Mutations in a minibinder against an Oscillochloris protein

The target is an osmotic signal transduction related protein from Oscillochloris, possibly a single domain of it.

Target sequence: MTENPSNPADEIVYPEQINTDFLMALFQNAYLKVSRDDVGDIFLKENFTTWIFPQEDGLQIRFMAQFKANLDLPRIPKLEYANMICDRMKLLRAYVDADDDIGFDYHLLVEGGITKRNIVFALRTFINYVQVALQRDTENVIS

Starting binder sequence: MSQAFEDVKAFVEYHAQLFLEEGLKTEKTKNQLLQFVEQMGPWLGMTEEEVEVAKEIVRDFYANN

This is the structural model for those sequences.
Amino acid sequence: MTENPSNPADEIVYPEQINTDFLMALFQNAYLKVSRDDVGDIFLKENFTTWIFPQEDGLQIRFMAQFKANLDLPRIPKLEYANMICDRMKLLRAYVDADDDIGFDYHLLVEGGITKRNIVFALRTFINYVQVALQRDTENVIS
Amino acid sequence: MSQAFEDVKAFVEYHAQLFLEEGLKTEKTKNQLLQFVEQMGPWLGMTEEEVEVAKEIVRDFYANN
Repeated sequence: MTENPSNPADEIVYPEQINTDFLMALFQNAYLKVSRDDVGDIFLKENFTTWIFPQEDGLQIRFMAQFKANLDLPRIPKLEYANMICDRMKLLRAYVDADDDIGFDYHLLVEGGITKRNIVFALRTFINYVQVALQRDTENVIS
Repeated sequence: MSQAFEDVKAFVEYHAQLFLEEGLKTEKTKNQLLQFVEQMGPWLGMTEEEVEVAKEIVRDFYANN
């Protein structure tokens, strides 16, 4: 069965197509207000900034958001928060980097092909889940 | 209703419920869901009528919960 060619969202994307130029065009055509920074990385600025990276030669797309940590707290509470997010939430990885900043990411698999709609839904889901993770920061480890 | 409509309906119902459960049922998240339907819906294959129905689903959820 072939997909209806009149809907670009149903087009299948394979890893060899994935690069920053391709993703910029995909998201712009889906009416997302994506931008590139001075090193060419894609970002979407809403309540917070979401970064979009092609990974592993297009086998994955990484969505990432990172937040400054509360400098008044030691590292352990930040690690406990990140662990709680990984334990209690779906899809998200949460981590504390070497600078004590708190990050969230998700690696979307492209291997085997996925539709453009899947990429857009995955991005929106990631952003919505980060909002939930921020709401769950009851000890204010994020500044 | 198209498959695109059913996909968007499922998406907004799931995320609206998630926001409600997490204390995020606010004008901000309501507007985010409405904007998603309005801006992404046509690209996803929804008709203008389907977009308006999905937006009303979001509005009704936020008004009744």

All structures and effects on binding described here are computed, and none is measured by experiment.

1. The mutation T29I, in the binder's second helix, is predicted to diminish binding. Threonine and isoleucine both only graze target Q131, so the contacts do not explain why losing the hydroxyl matters. The starting design is retained.

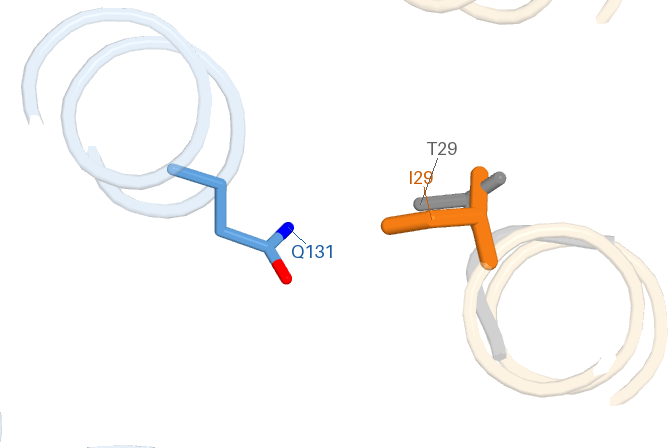
T29I beside target Q131, with the old side chain in gray, the new one in orange and target residues in blue. Each close-up shows one of several predicted models, with close polar atoms joined by dashes; only those that persist from model to model count as bonds in the text.

2. F19D with L44M comes out behind in the prediction. In the first helix, F19 lies against target N128 and V132, whereas aspartate makes no lasting contact. At the end of the second helix, methionine reaches target V120 but loses the backbone hydrogen bond to target N7. The lost hydrophobic cover at 19 is a plausible cause, though neither mutation is tested alone.

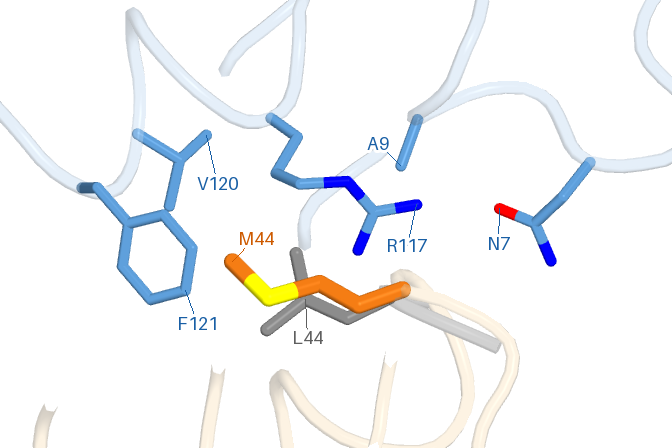
L44M with target N7, A9, R117, V120 and F121.

3. F36Y, in the second helix, is predicted to be deleterious. Phenylalanine rests on target F121 and R124; tyrosine keeps R124 but exchanges F121 for a hydrogen bond to target N128. The new polar contact apparently does not repay the lost aromatic one.

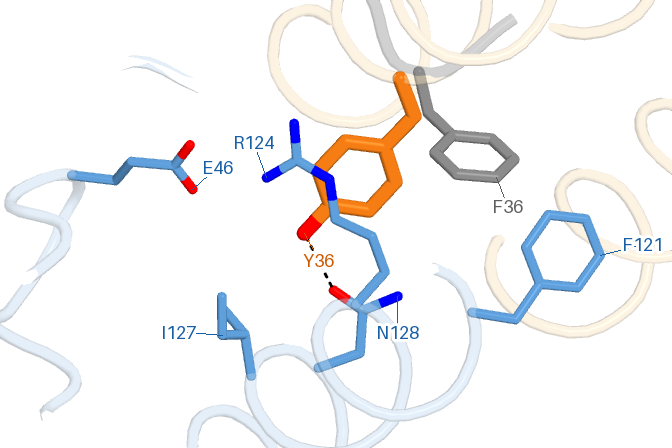
F36Y among target E46, F121, R124, I127 and N128.

4. Together, F19L and G45F are predicted to be neutral. Leucine only brushes target N128 and V132, while the new phenylalanine in the binder's loop meets target P8. Either both changes are tolerated or they offset each other, and neither is kept.

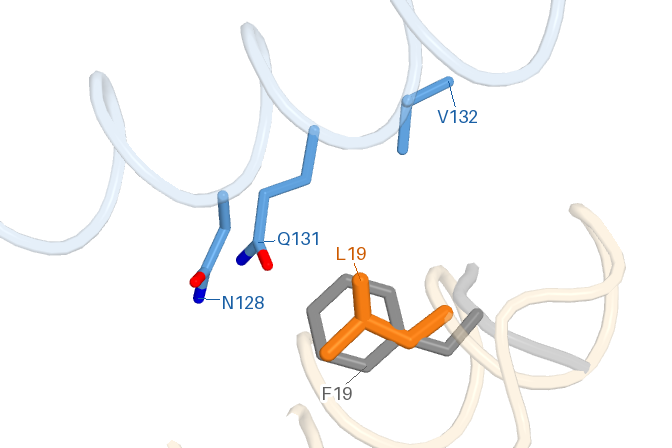
F19L near target N128, Q131 and V132.

5. Q3E leaves predicted binding about the same and is not adopted. Neither side chain at this early position in the first helix engages the target. Elsewhere, binder D7 gains a salt bridge with target R117, and binder G23 a backbone hydrogen bond to target Q135, without evident benefit.

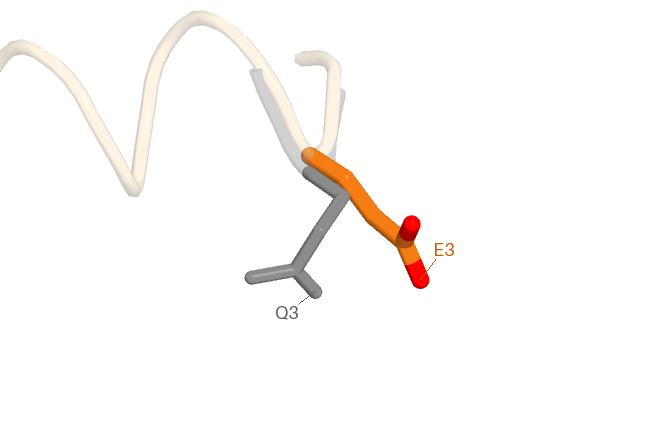
Q3E, with no target residue close enough to be drawn.

6. Combining E22L and L24R is predicted to diminish binding sharply, and the binder can no longer be placed with confidence. Previously, E22 paired with target R136, and L24, in the loop between helices, covered target Q131, V132 and Q135. Removing an acid and adding a base near R136 may be electrostatically unfavorable, as well as costing the leucine's hydrophobic contact.

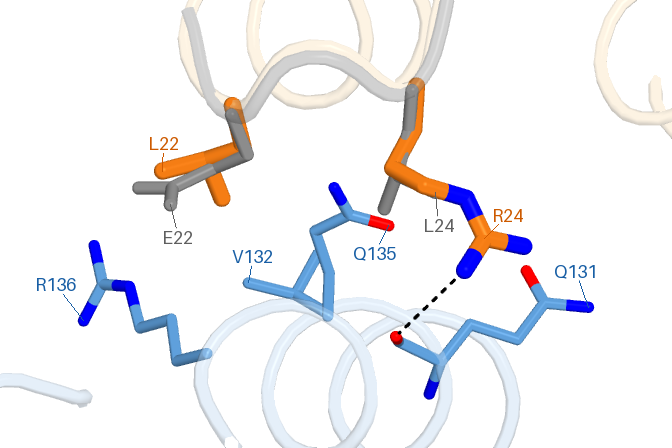
L24R and E22L with target Q131, V132, Q135 and R136.

7. E22S alone is predicted to be neutral. Serine stays against target V132 but gives up the salt bridge with R136. That ion pair therefore seems dispensable, and its loss alone is unlikely to explain the previous variant. The starting design remains the best so far.

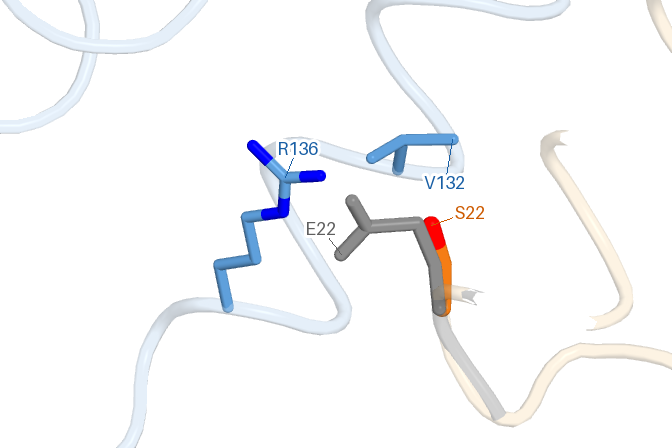
E22S beside target V132 and R136.

8. The variant carrying E22D and F36L falls far behind in the prediction. Aspartate preserves the contacts with target V132 and R136, while leucine keeps target R124 but loses F121. Since position 22 tolerates serine, suspicion falls on F36L, which gives up the same aromatic partner as F36Y.

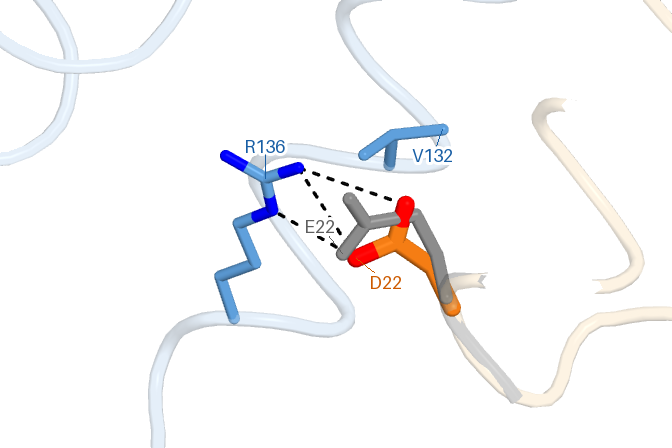
E22D beside target V132 and R136.

9. L44V is predicted to boost binding and becomes the best design so far. The smaller valine still contacts target R117 and F121 and keeps the backbone hydrogen bond to N7, though not that to R117. Binder D7 and G23 gain the same bonds as in the neutral Q3E variant, so the contacts offer no clear explanation.

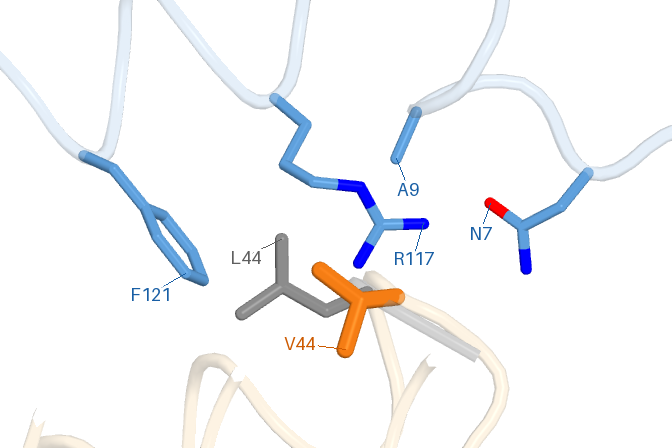
L44V with target N7, A9, R117 and F121.

10. Added to the L44V design, G23H and G45Y are predicted to be strongly deleterious, leaving no reliable model of the complex. Binder G23 had a backbone hydrogen bond to target Q135, and G45 skimmed target N7. Glycine permits loop conformations that other residues resist. Because position 45 accepted phenylalanine in an earlier pair, G23H is the likelier cause, but it is not isolated.

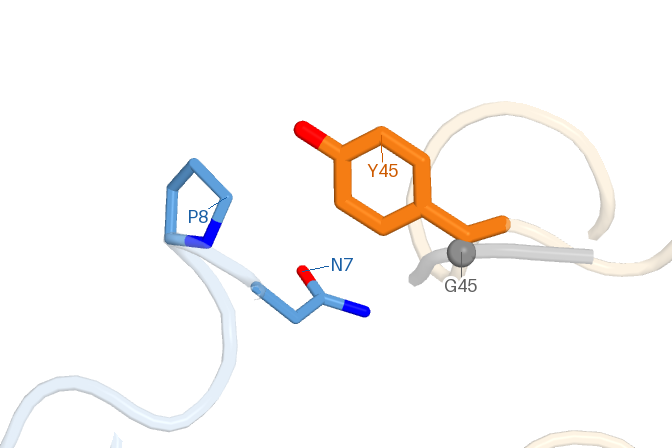
G45Y near target N7 and P8.

11. F19G with L24F comes out far behind in the prediction. Glycine abandons target N128 and V132 and may weaken the first helix. Phenylalanine at 24 keeps target V132 and Q135 but loses Q131, and the hydrogen bonds from binder G23 and Q32 disappear. Both mutations disturb the same patch, so their effects cannot be separated.

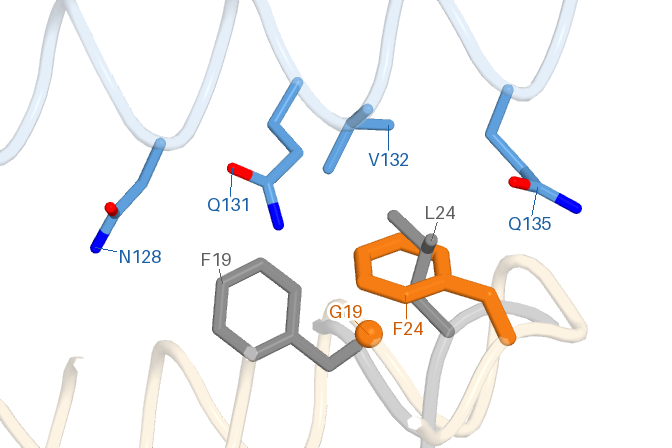
L24F and F19G with target N128, Q131, V132 and Q135.

12. The pair H15F and W43F is predicted to be beneficial, and both join L44V in the best design so far. In the first helix, F15 keeps histidine's contacts with target T125 and N128 and adds Y129. In the second, F43 retains target A9, A30, K116 and V120, trading Y31 and R117 for N29, while binder P42 now meets Y31. Phenylalanine may suit these largely nonpolar contacts better, but the credit belongs to the pair.

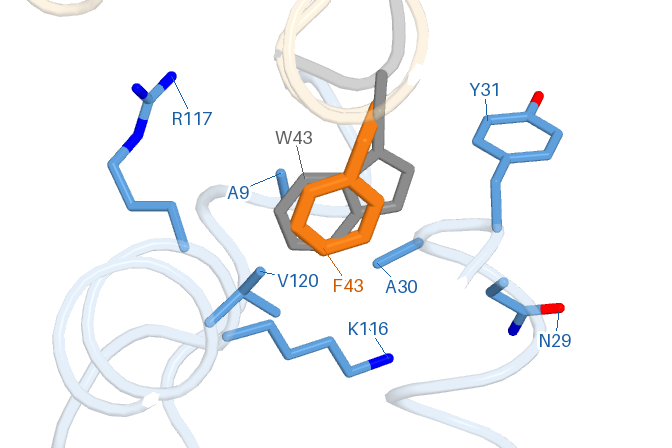
W43F among target A9, N29, A30, Y31, K116, R117 and V120.

13. Y14H plus F43H is predicted to diminish binding. H14, in the first helix, keeps the hydrogen bond to target Y129 but no longer packs against it. H43 retains only target A9 and A30. The smaller, more polar rings probably bury too little nonpolar surface, and both are discarded.

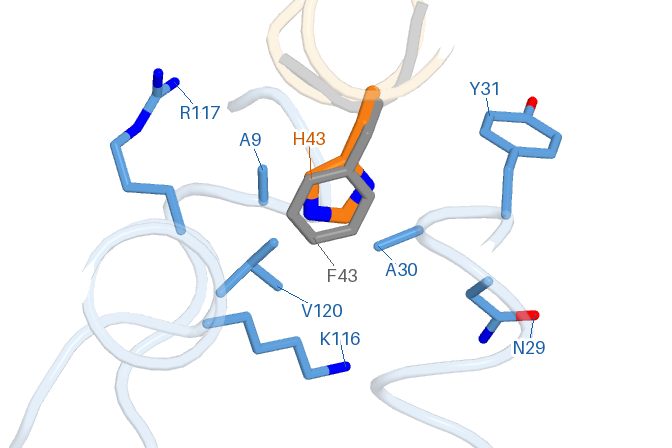
F43H among target A9, N29, A30, Y31, K116, R117 and V120.

14. With Y14F and Q39E, predicted binding is essentially unchanged, so neither is carried forward. F14 stays against target Y129 without the hydrogen bond. In the second helix, E39 exchanges a hydrogen bond to the backbone of target Y31 for a salt bridge with target R124. The ring at 14 may matter more than its hydroxyl, unless the new ion pair masks a loss.

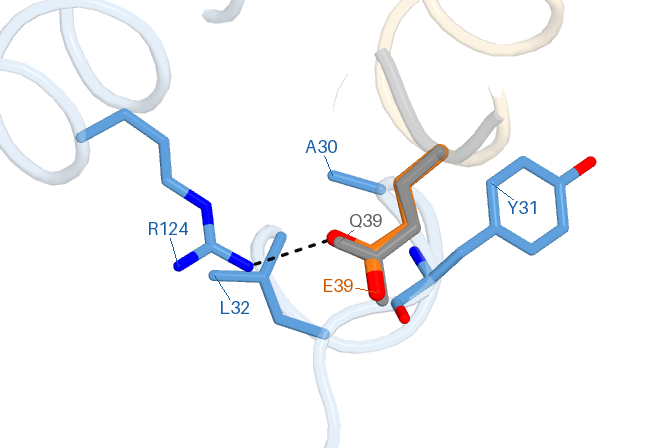
Q39E with target A30, Y31, L32 and R124.

15. L24F with F36L is predicted to be strongly deleterious. F24 contacts target Q131 and Q135 but leaves V132, and L36 again loses target F121. Binder Q39 and M40 gain contacts with target R124, apparently too little to compensate. Each mutation has appeared in another poor variant, though never alone.

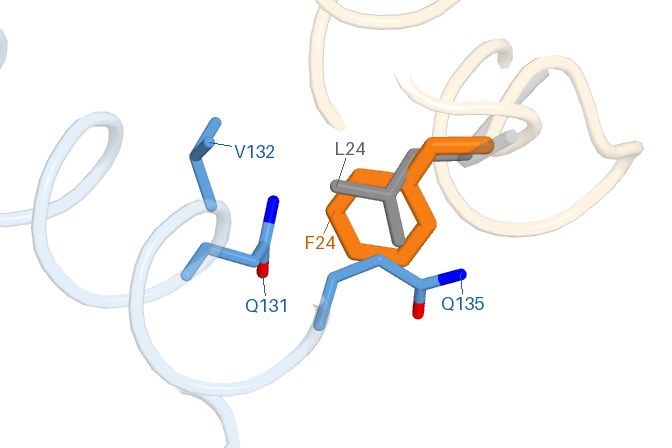
L24F beside target Q131, V132 and Q135.

16. Introducing F11I and F43M puts the design far behind in the prediction. In the first helix, F11 spans target F121, R124 and T125, whereas isoleucine reaches only F121. Methionine at 43 keeps just target A30 and V120. Both replacements are hydrophobic, which suggests that the breadth of an aromatic ring matters at one or both sites.

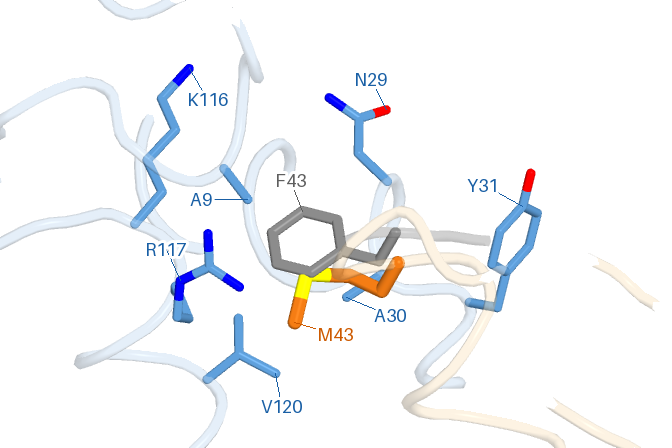
F43M among target A9, N29, A30, Y31, K116, R117 and V120.

17. E22S with V44I is predicted to be neutral and is not kept. Serine has only faint contact with target V132, Q135 and R136, again without the salt bridge. Isoleucine adds target F121 to valine's contact with R117, so position 44 seems to accept either beta-branched residue.

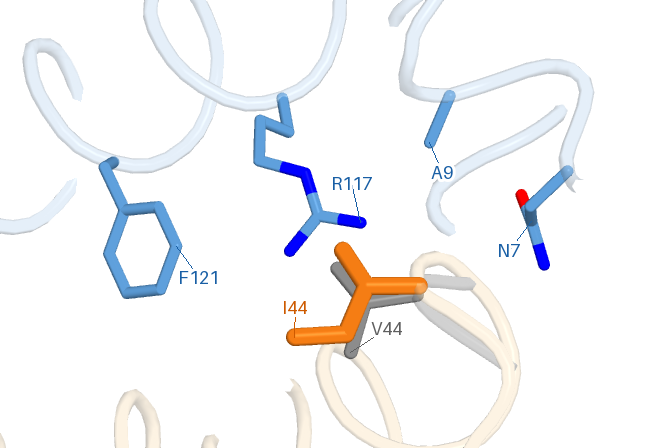
V44I with target N7, A9, R117 and F121.

18. The mutations F11Q and P42I are together predicted to diminish binding. Isoleucine, in the second helix, preserves proline's contact with target Y31. Glutamine loses target R124 and T125, and binder F36 loses target F121. This points tentatively to the missing ring at 11, and the previous design stands.

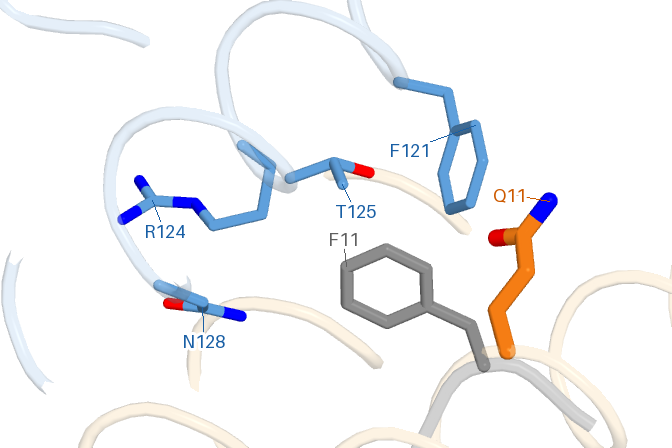
F11Q with target F121, R124, T125 and N128.

19. L24E with F43N comes out far behind in the prediction, and the binder's placement becomes uncertain. L24 had covered target V132 and its neighbors, and F43 the site around target A9, A30 and V120. Polar side chains at these two separate patches probably remove hydrophobic contacts that hold the binder in position.

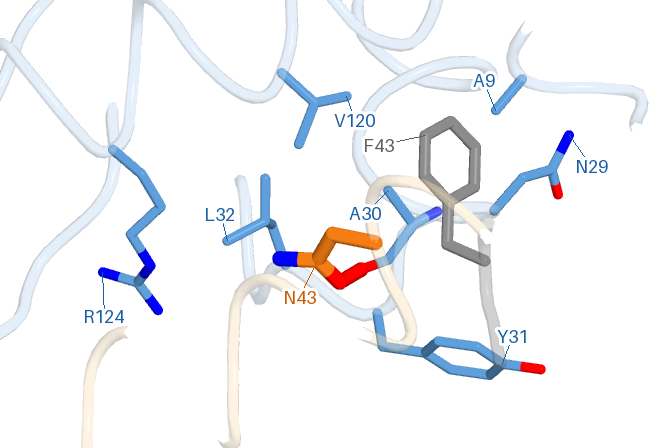
F43N among target A9, N29, A30, Y31, L32, V120 and R124.

The best design overall carries H15F, W43F and L44V. It comes out ahead of the start in the prediction, with a confidently modelled interface.

Final binder sequence: MSQAFEDVKAFVEYFAQLFLEEGLKTEKTKNQLLQFVEQMGPFVGMTEEEVEVAKEIVRDFYANN

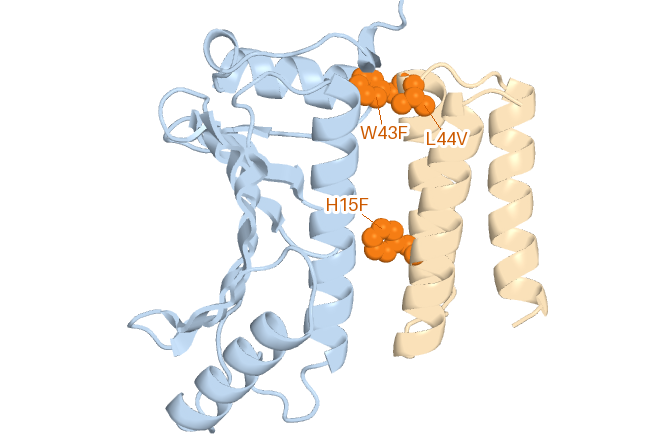
The final complex, with the target in pale blue, the binder in pale orange and side chains that differ from the start as orange spheres.

The predictions favor a binder that covers the target's helical surface from V120 to V132 with nonpolar side chains. Phenylalanine is favored at binder positions 11 and 36, against target F121 and R124, and at 15, against T125, N128 and Y129. Binder Y14 and L18 also meet Y129, while L18, F19 and L24 surround V132. Position 19 appears to need a sizeable hydrophobic residue, and 24 fares best as leucine. At the other end, the predictions favor phenylalanine at 43, against target A9, A30 and V120, and valine or isoleucine at 44, beside target R117.

Added salt bridges bring no clear predicted gain, and the one from binder E22 is expendable. The predictions argue against a hydroxyl on the ring at 36, smaller or polar replacements at 11 and 43, aspartate or glycine at 19, charge or extra bulk at 24, and possibly replacing G23. Most of these preferences are inferred from paired mutations and are correspondingly tentative.